# Side-chain swaps in a minibinder against a GGDEF domain-containing protein

The starting design is an 88-residue helical minibinder that lays its third and fourth helices across a mostly helical face of a GGDEF domain-containing protein. All structures and binding effects here are computed, not measured.

Target: MGLNGQITVFDRLTGVFTPQYWRLRLAEECSRSERYLHFFSILTLDTLPFILDKGEEQRTEKLSEIALLLRTNVRKTDIIGLMEDGNFALILPETPSEGAEVVVRRLTELLTLMEGPGKPVRMKLALYPRDGSRDIDLIEKLGLPLTGG

Starting binder: SLVEEIEKLMKIVAKYADKKDRKLLKKLEKAVEKVEKNGGNKKDIKELYKLVKKLFKIVIKKDFDEDIRKLFFDLIIDLLSFIKKNSN

Binder Phe56 and Phe73 cover a hydrophobic patch formed by target Leu69, Leu110, Leu113 and Met114, with binder Tyr49, Lys53, Ile77 and Leu80 alongside. Salt bridges tie binder Lys61 to target Glu61 and Glu65, and binder Asp74 to target Arg106. Every swap is in the binder, and each variant is compared with its parent, the best design so far.

## Phe73Thr

The predicted binding call for Phe73Thr is no change. The phenylalanine rests against target Leu69, Thr72, Asn73 and Leu110, whereas the threonine meets target Phe39, Pro129 and Arg130. The binder has docked differently, so the tie doesn't show that threonine suits the original site. The parent stays.

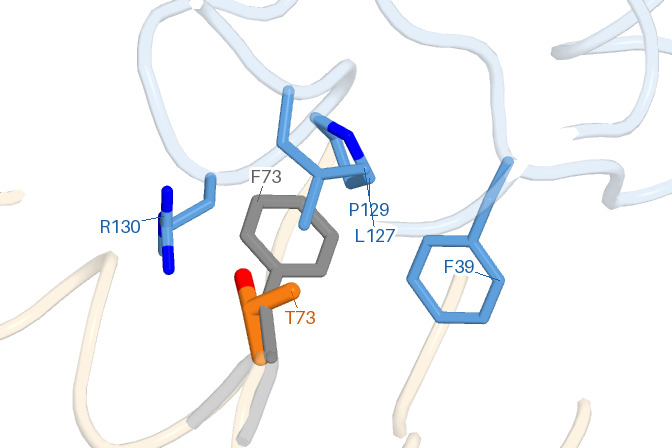
Phe73Thr, with the old binder overlaid on the new pose, shows the old side chain in gray, the new in orange and target Phe39, Pro129 and Arg130 in blue. Throughout, dashed lines are the polar contacts of just the one model drawn; only those that persist from model to model count as bonds in the text.

## Lys61Leu

With Lys61Leu in place, modelled binding is worse than the parent's. Leucine cannot replace the salt bridges to target Glu61 and Glu65, which may be why the binder finds no reliable placement. Lys61 stays.

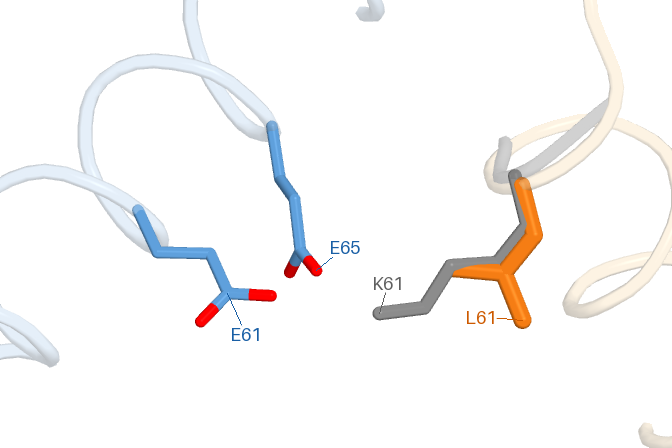
Lys61Leu beside target Glu61 and Glu65.

## Val52Met, Lys61Gly and Ile77Tyr

Swap in Val52Met, Lys61Gly and Ile77Tyr and predicted binding ends up weaker. In the parent, Val52 grazes target Leu113, Lys61 pairs with the target glutamates, and Ile77 leans on target Arg106 and Leu110. The variant's position is uncertain, and either lost charge or added bulk could be responsible. None is kept.

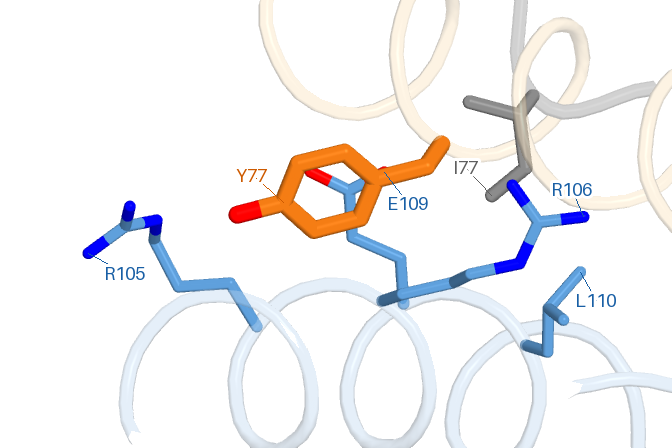
Ile77Tyr, overlaid on the parent's pose, near target Arg106 and Leu110.

## Tyr49Phe, Lys53His and Ile77Val

Together, Tyr49Phe, Lys53His and Ile77Val make computed binding no different. Phe49 and His53 still touch target Leu113, with the histidine adding a hydrogen bond to its backbone, and Val77 still reaches target Arg106 and Leu110. Binder Leu80 slips off target Leu113, but most packing survives, which probably explains the tie. The parent stays.

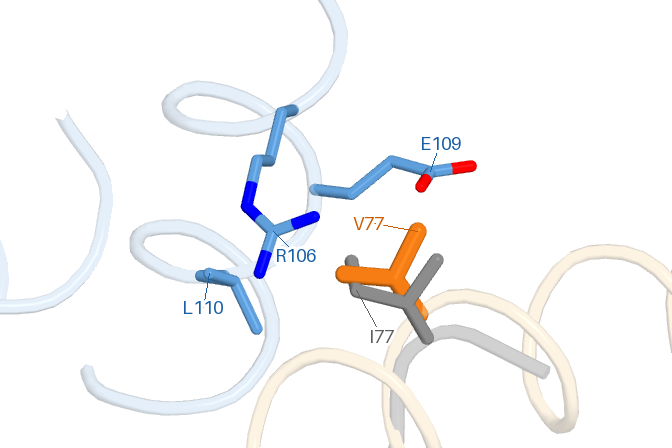
Ile77Val beside target Arg106, Glu109 and Leu110.

## Lys70Arg

Lys70Arg is predicted to be a large improvement. The lysine sits near another positive charge, target Arg106. Arginine instead hydrogen-bonds to the backbone of target Arg71 and lies against target Thr72 and Lys76, despite the latter's like charge. Its guanidinium group, a versatile hydrogen-bond donor, plausibly anchors this edge.

Elsewhere, binder Glu66 meets target Thr72 and binder Lys84 pairs with target Glu109, while binder Leu80 loses its packing on target Leu113. This variant becomes the parent.

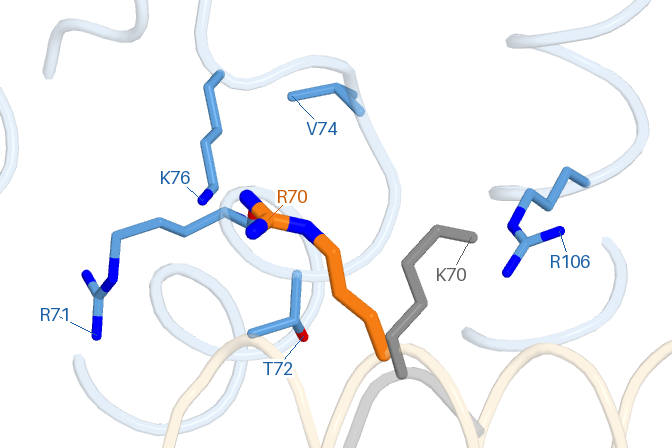
Lys70Arg among target Arg71, Thr72, Lys76 and Arg106.

## Ile76His

Ile76His against the parent gives a large predicted advantage to the parent. Ile76 only brushes target Leu110 and Leu113, yet histidine leaves no dependable docking. A polar ring may be poorly tolerated beside those leucines, or may disturb the binder's own packing. Ile76 stays.

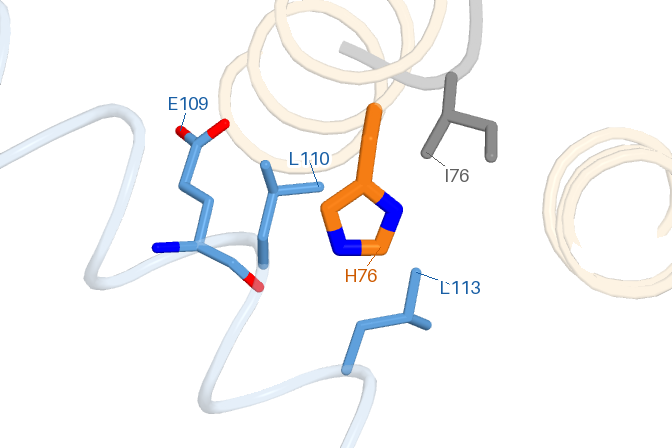
Ile76His, overlaid on the parent's pose, near target Leu110 and Leu113.

## Tyr49Leu, Glu66Gln and Arg69Val

The computed call for Tyr49Leu, Glu66Gln and Arg69Val is a heavy loss. In the parent, Tyr49 touches target Leu113, Glu66 forms a salt bridge with target Arg71, and Arg69 lies along target Leu68 and Thr72. The variant cannot be placed with confidence. Shorter side chains or lost charges could be to blame, and all three swaps are dropped.

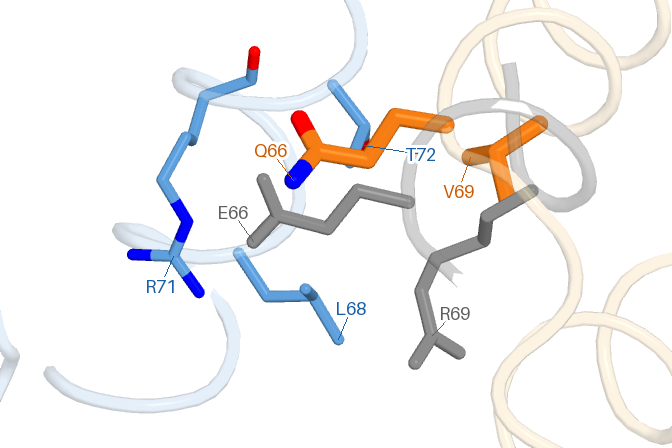
Glu66Gln and Arg69Val, overlaid on the parent's pose, near target Leu68, Arg71 and Thr72.

## Phe56Leu, Arg69Tyr and Leu80Glu

With Phe56Leu, Arg69Tyr and Leu80Glu, the binder is expected to engage the target far worse. The parent's Phe56 covers target Leu69, Leu113 and Met114, its Arg69 meets target Leu68 and Thr72, and its Leu80 skims target Glu109 and Leu113. No clear binding mode remains. Glu80 might repel target Glu109, but this variant cannot separate the swaps. The parent stays.

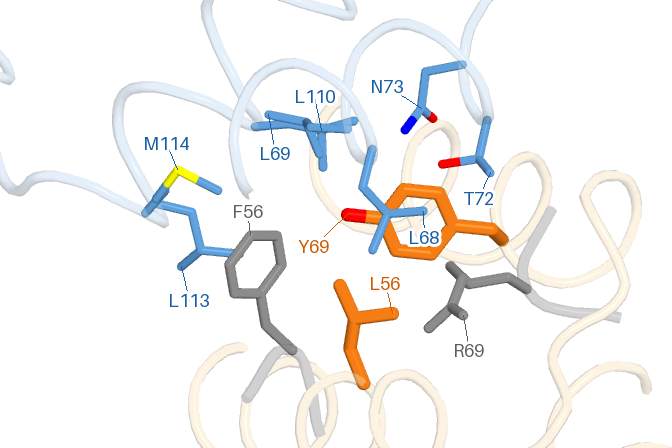
Phe56Leu and Arg69Tyr, overlaid on the parent's pose, near target Leu68, Thr72, Leu113 and Met114.

## Phe56Leu

Swap in Phe56Leu alone and predicted binding becomes far stronger. Leucine gives up target Leu69 but keeps target Leu113 and Met114. Binder Leu80 now settles against target Glu109 and Leu113, while binder Glu66 loses its hold on target Arg71 and Thr72.

The smaller hydrophobe may let the helices seat better, and the preceding loss probably involves Arg69Tyr, Leu80Glu or both. This variant becomes the parent.

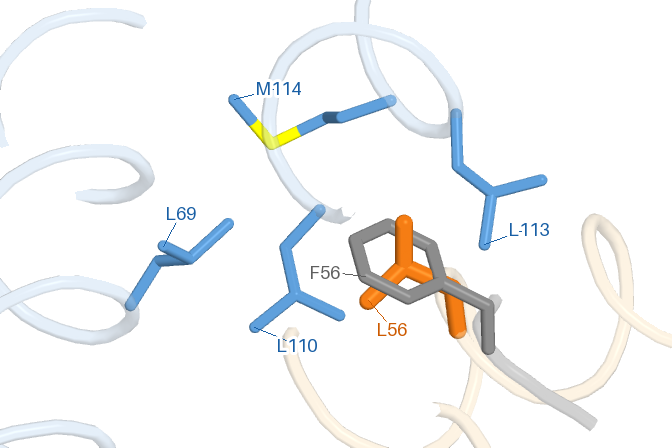
Phe56Leu beside target Leu69, Leu113 and Met114.

## Arg70Glu

Arg70Glu makes modelled binding weaker. In this parent, arginine hydrogen-bonds to the backbone of target Arg71 and Val74. Glutamate cannot donate such bonds and scarcely reaches target Thr72 and Lys76. Binder Asp67 and Asp74 also lose their respective salt bridges to target Lys76 and Arg106, and binder Ile77 leaves target Leu110. Hydrogen bonding seems to matter more here than complementing the nearby charge. Arg70 stays.

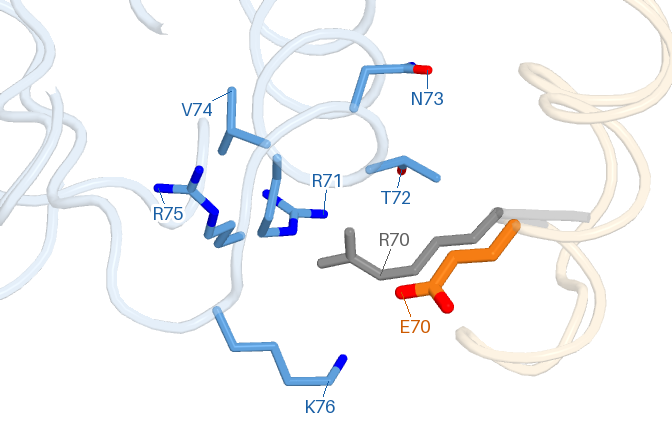
Arg70Glu beside target Arg71, Thr72, Val74 and Lys76.

## Ile77Leu

Ile77Leu is predicted to be a wash. Both isomers fit against target Arg106 and Leu110. Binder Arg70 gains a hydrogen bond to the backbone of target Thr72, perhaps offsetting the lost salt bridge between binder Asp74 and target Arg106. Ile77 stays.

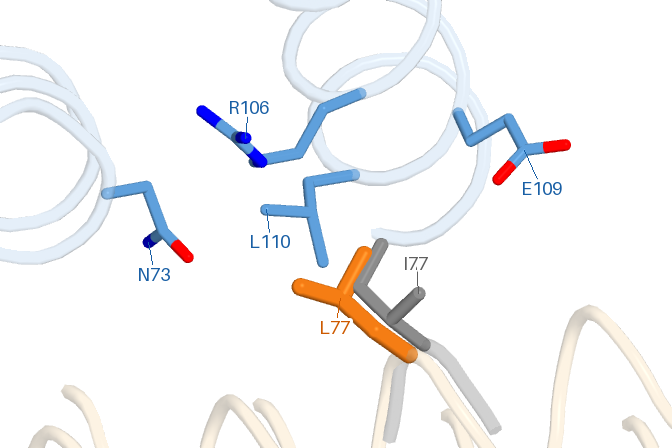
Ile77Leu beside target Arg106 and Leu110.

## Asp78Asn

Asp78Asn against the parent is a computed tie. Neither side chain contacts the target consistently, so the charge seems dispensable. Binder Arg70 picks up packing against target Lys76 without evident benefit, and Asp78 stays.

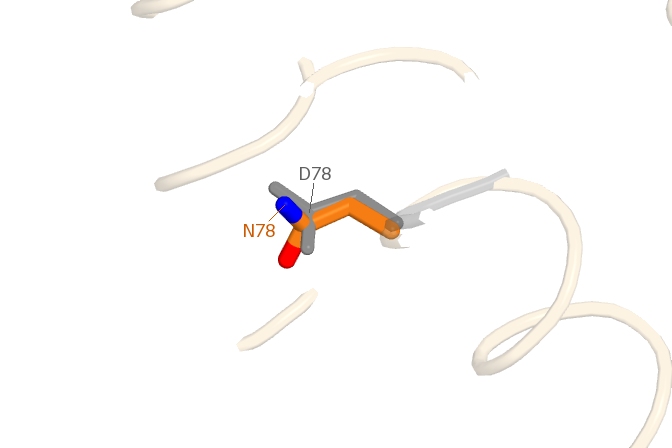
Asp78Asn, with no target residue near enough to draw.

## Lys84Gly

The predicted call for Lys84Gly is no change. Glycine removes the salt bridge to target Glu109, suggesting that this pair contributes little, as is common for ion pairs exposed to water. Lys84 stays.

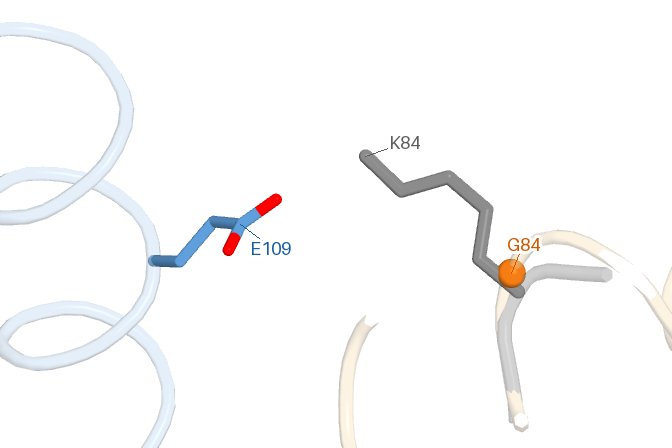
Lys84Gly beside target Glu109.

## Glu7Lys, Ile58Val and Glu66His

With Glu7Lys, Ile58Val and Glu66His in place, the binder is predicted to engage the target better. Positions 7 and 58 make no lasting target contact before or after. His66, like the glutamate, only grazes target Arg71 and Thr72, and now also brushes target Lys76.

Binder Val52 gains packing on target Leu113. Binder Arg70 gains a backbone hydrogen bond at target Thr72, loses one at target Arg71 and approaches the like charge of target Arg106. Binder Ile60 loses target Met114, and binder Asp67 loses its salt bridge to target Lys76. These mixed changes don't explain the gain or single out a swap. All three carry forward.

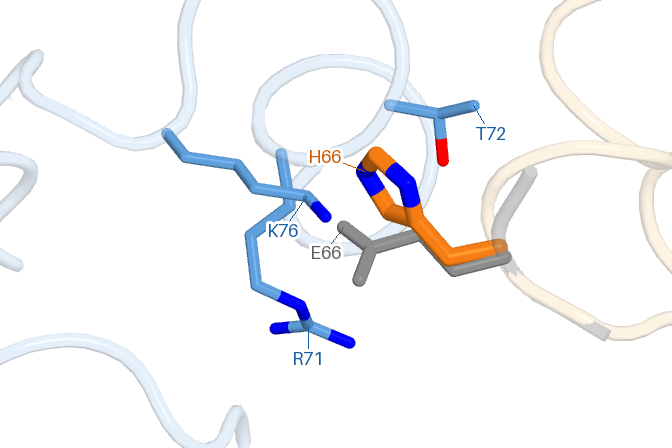
Glu66His beside target Arg71, Thr72 and Lys76.

## Lys53Glu, Lys61Arg and Ile76Pro

Swap in Lys53Glu, Lys61Arg and Ile76Pro and expected binding is far weaker. The binder docks differently: position 53 loses target Leu113, position 61 trades target Glu61 and Glu65 for a backbone hydrogen bond with target Arg122, and position 76 leaves target Leu110 for target Gly55, Glu56 and Arg59. Proline within helix 4 is a natural suspect, though it isn't tested alone. The parent stays.

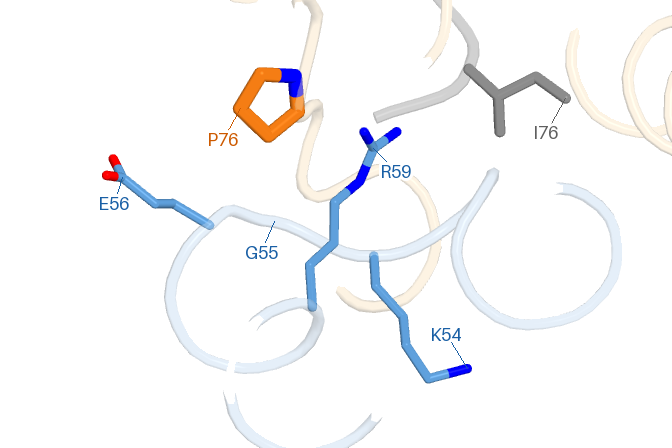
Ile76Pro, with the old binder overlaid on the new pose, near target Gly55, Glu56 and Arg59.

## Glu33Ile

Glu33Ile leaves predicted binding about the same. This helix 2 position has no persistent target contact with either side chain, which probably explains the indifference. Glu33 stays.

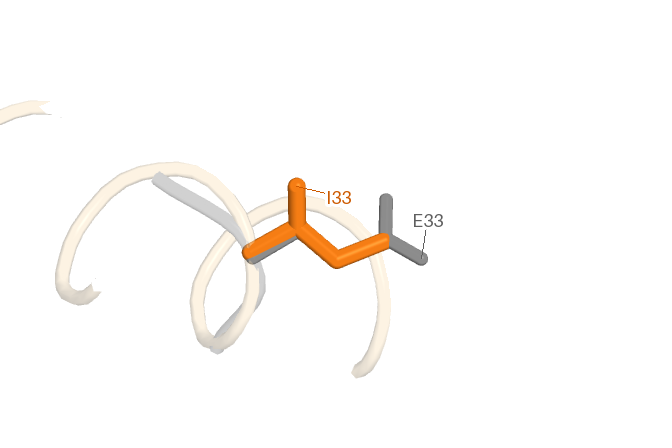
Glu33Ile, with no target residue near enough to draw.

## The final design and what the target wants

The best design carries Glu7Lys, Phe56Leu, Ile58Val, Glu66His and Lys70Arg. Its interface is confidently modelled, and it is predicted to bind far better than the start.

Final binder: SLVEEIKKLMKIVAKYADKKDRKLLKKLEKAVEKVEKNGGNKKDIKELYKLVKKLLKVVIKKDFDHDIRRLFFDLIIDLLSFIKKNSN

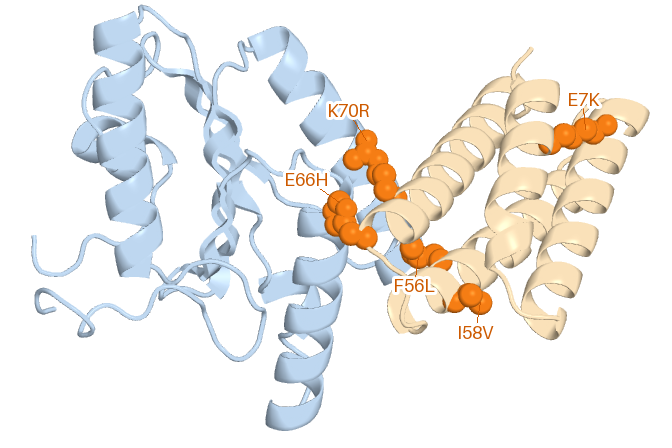
The final complex, with the target pale blue, the binder pale orange and side chains that differ from the start as orange spheres.

The predictions favor hydrophobic cover from helices 3 and 4 over target Leu69, Leu110, Leu113 and Met114. On the binder, leucine beats phenylalanine at 56, Phe73 appears to hold the pose, and Tyr49, Val52, Ile76 and Leu80 fill out the patch. Position 77 accepts isoleucine, leucine or, alongside other swaps, valine.

Around that patch, they favor arginine at binder position 70, donating hydrogen bonds to the target backbone near Thr72, and lysine at 61, facing target Glu61 and Glu65. The charges at binder positions 33, 78 and 84 seem to matter little.

They argue against leucine at 61, glutamate at 70 and histidine at 76. Proline at 76, tyrosine at 77, glutamate at 80 and replacements for binder Arg69 also look risky, though those appear only in combined swaps.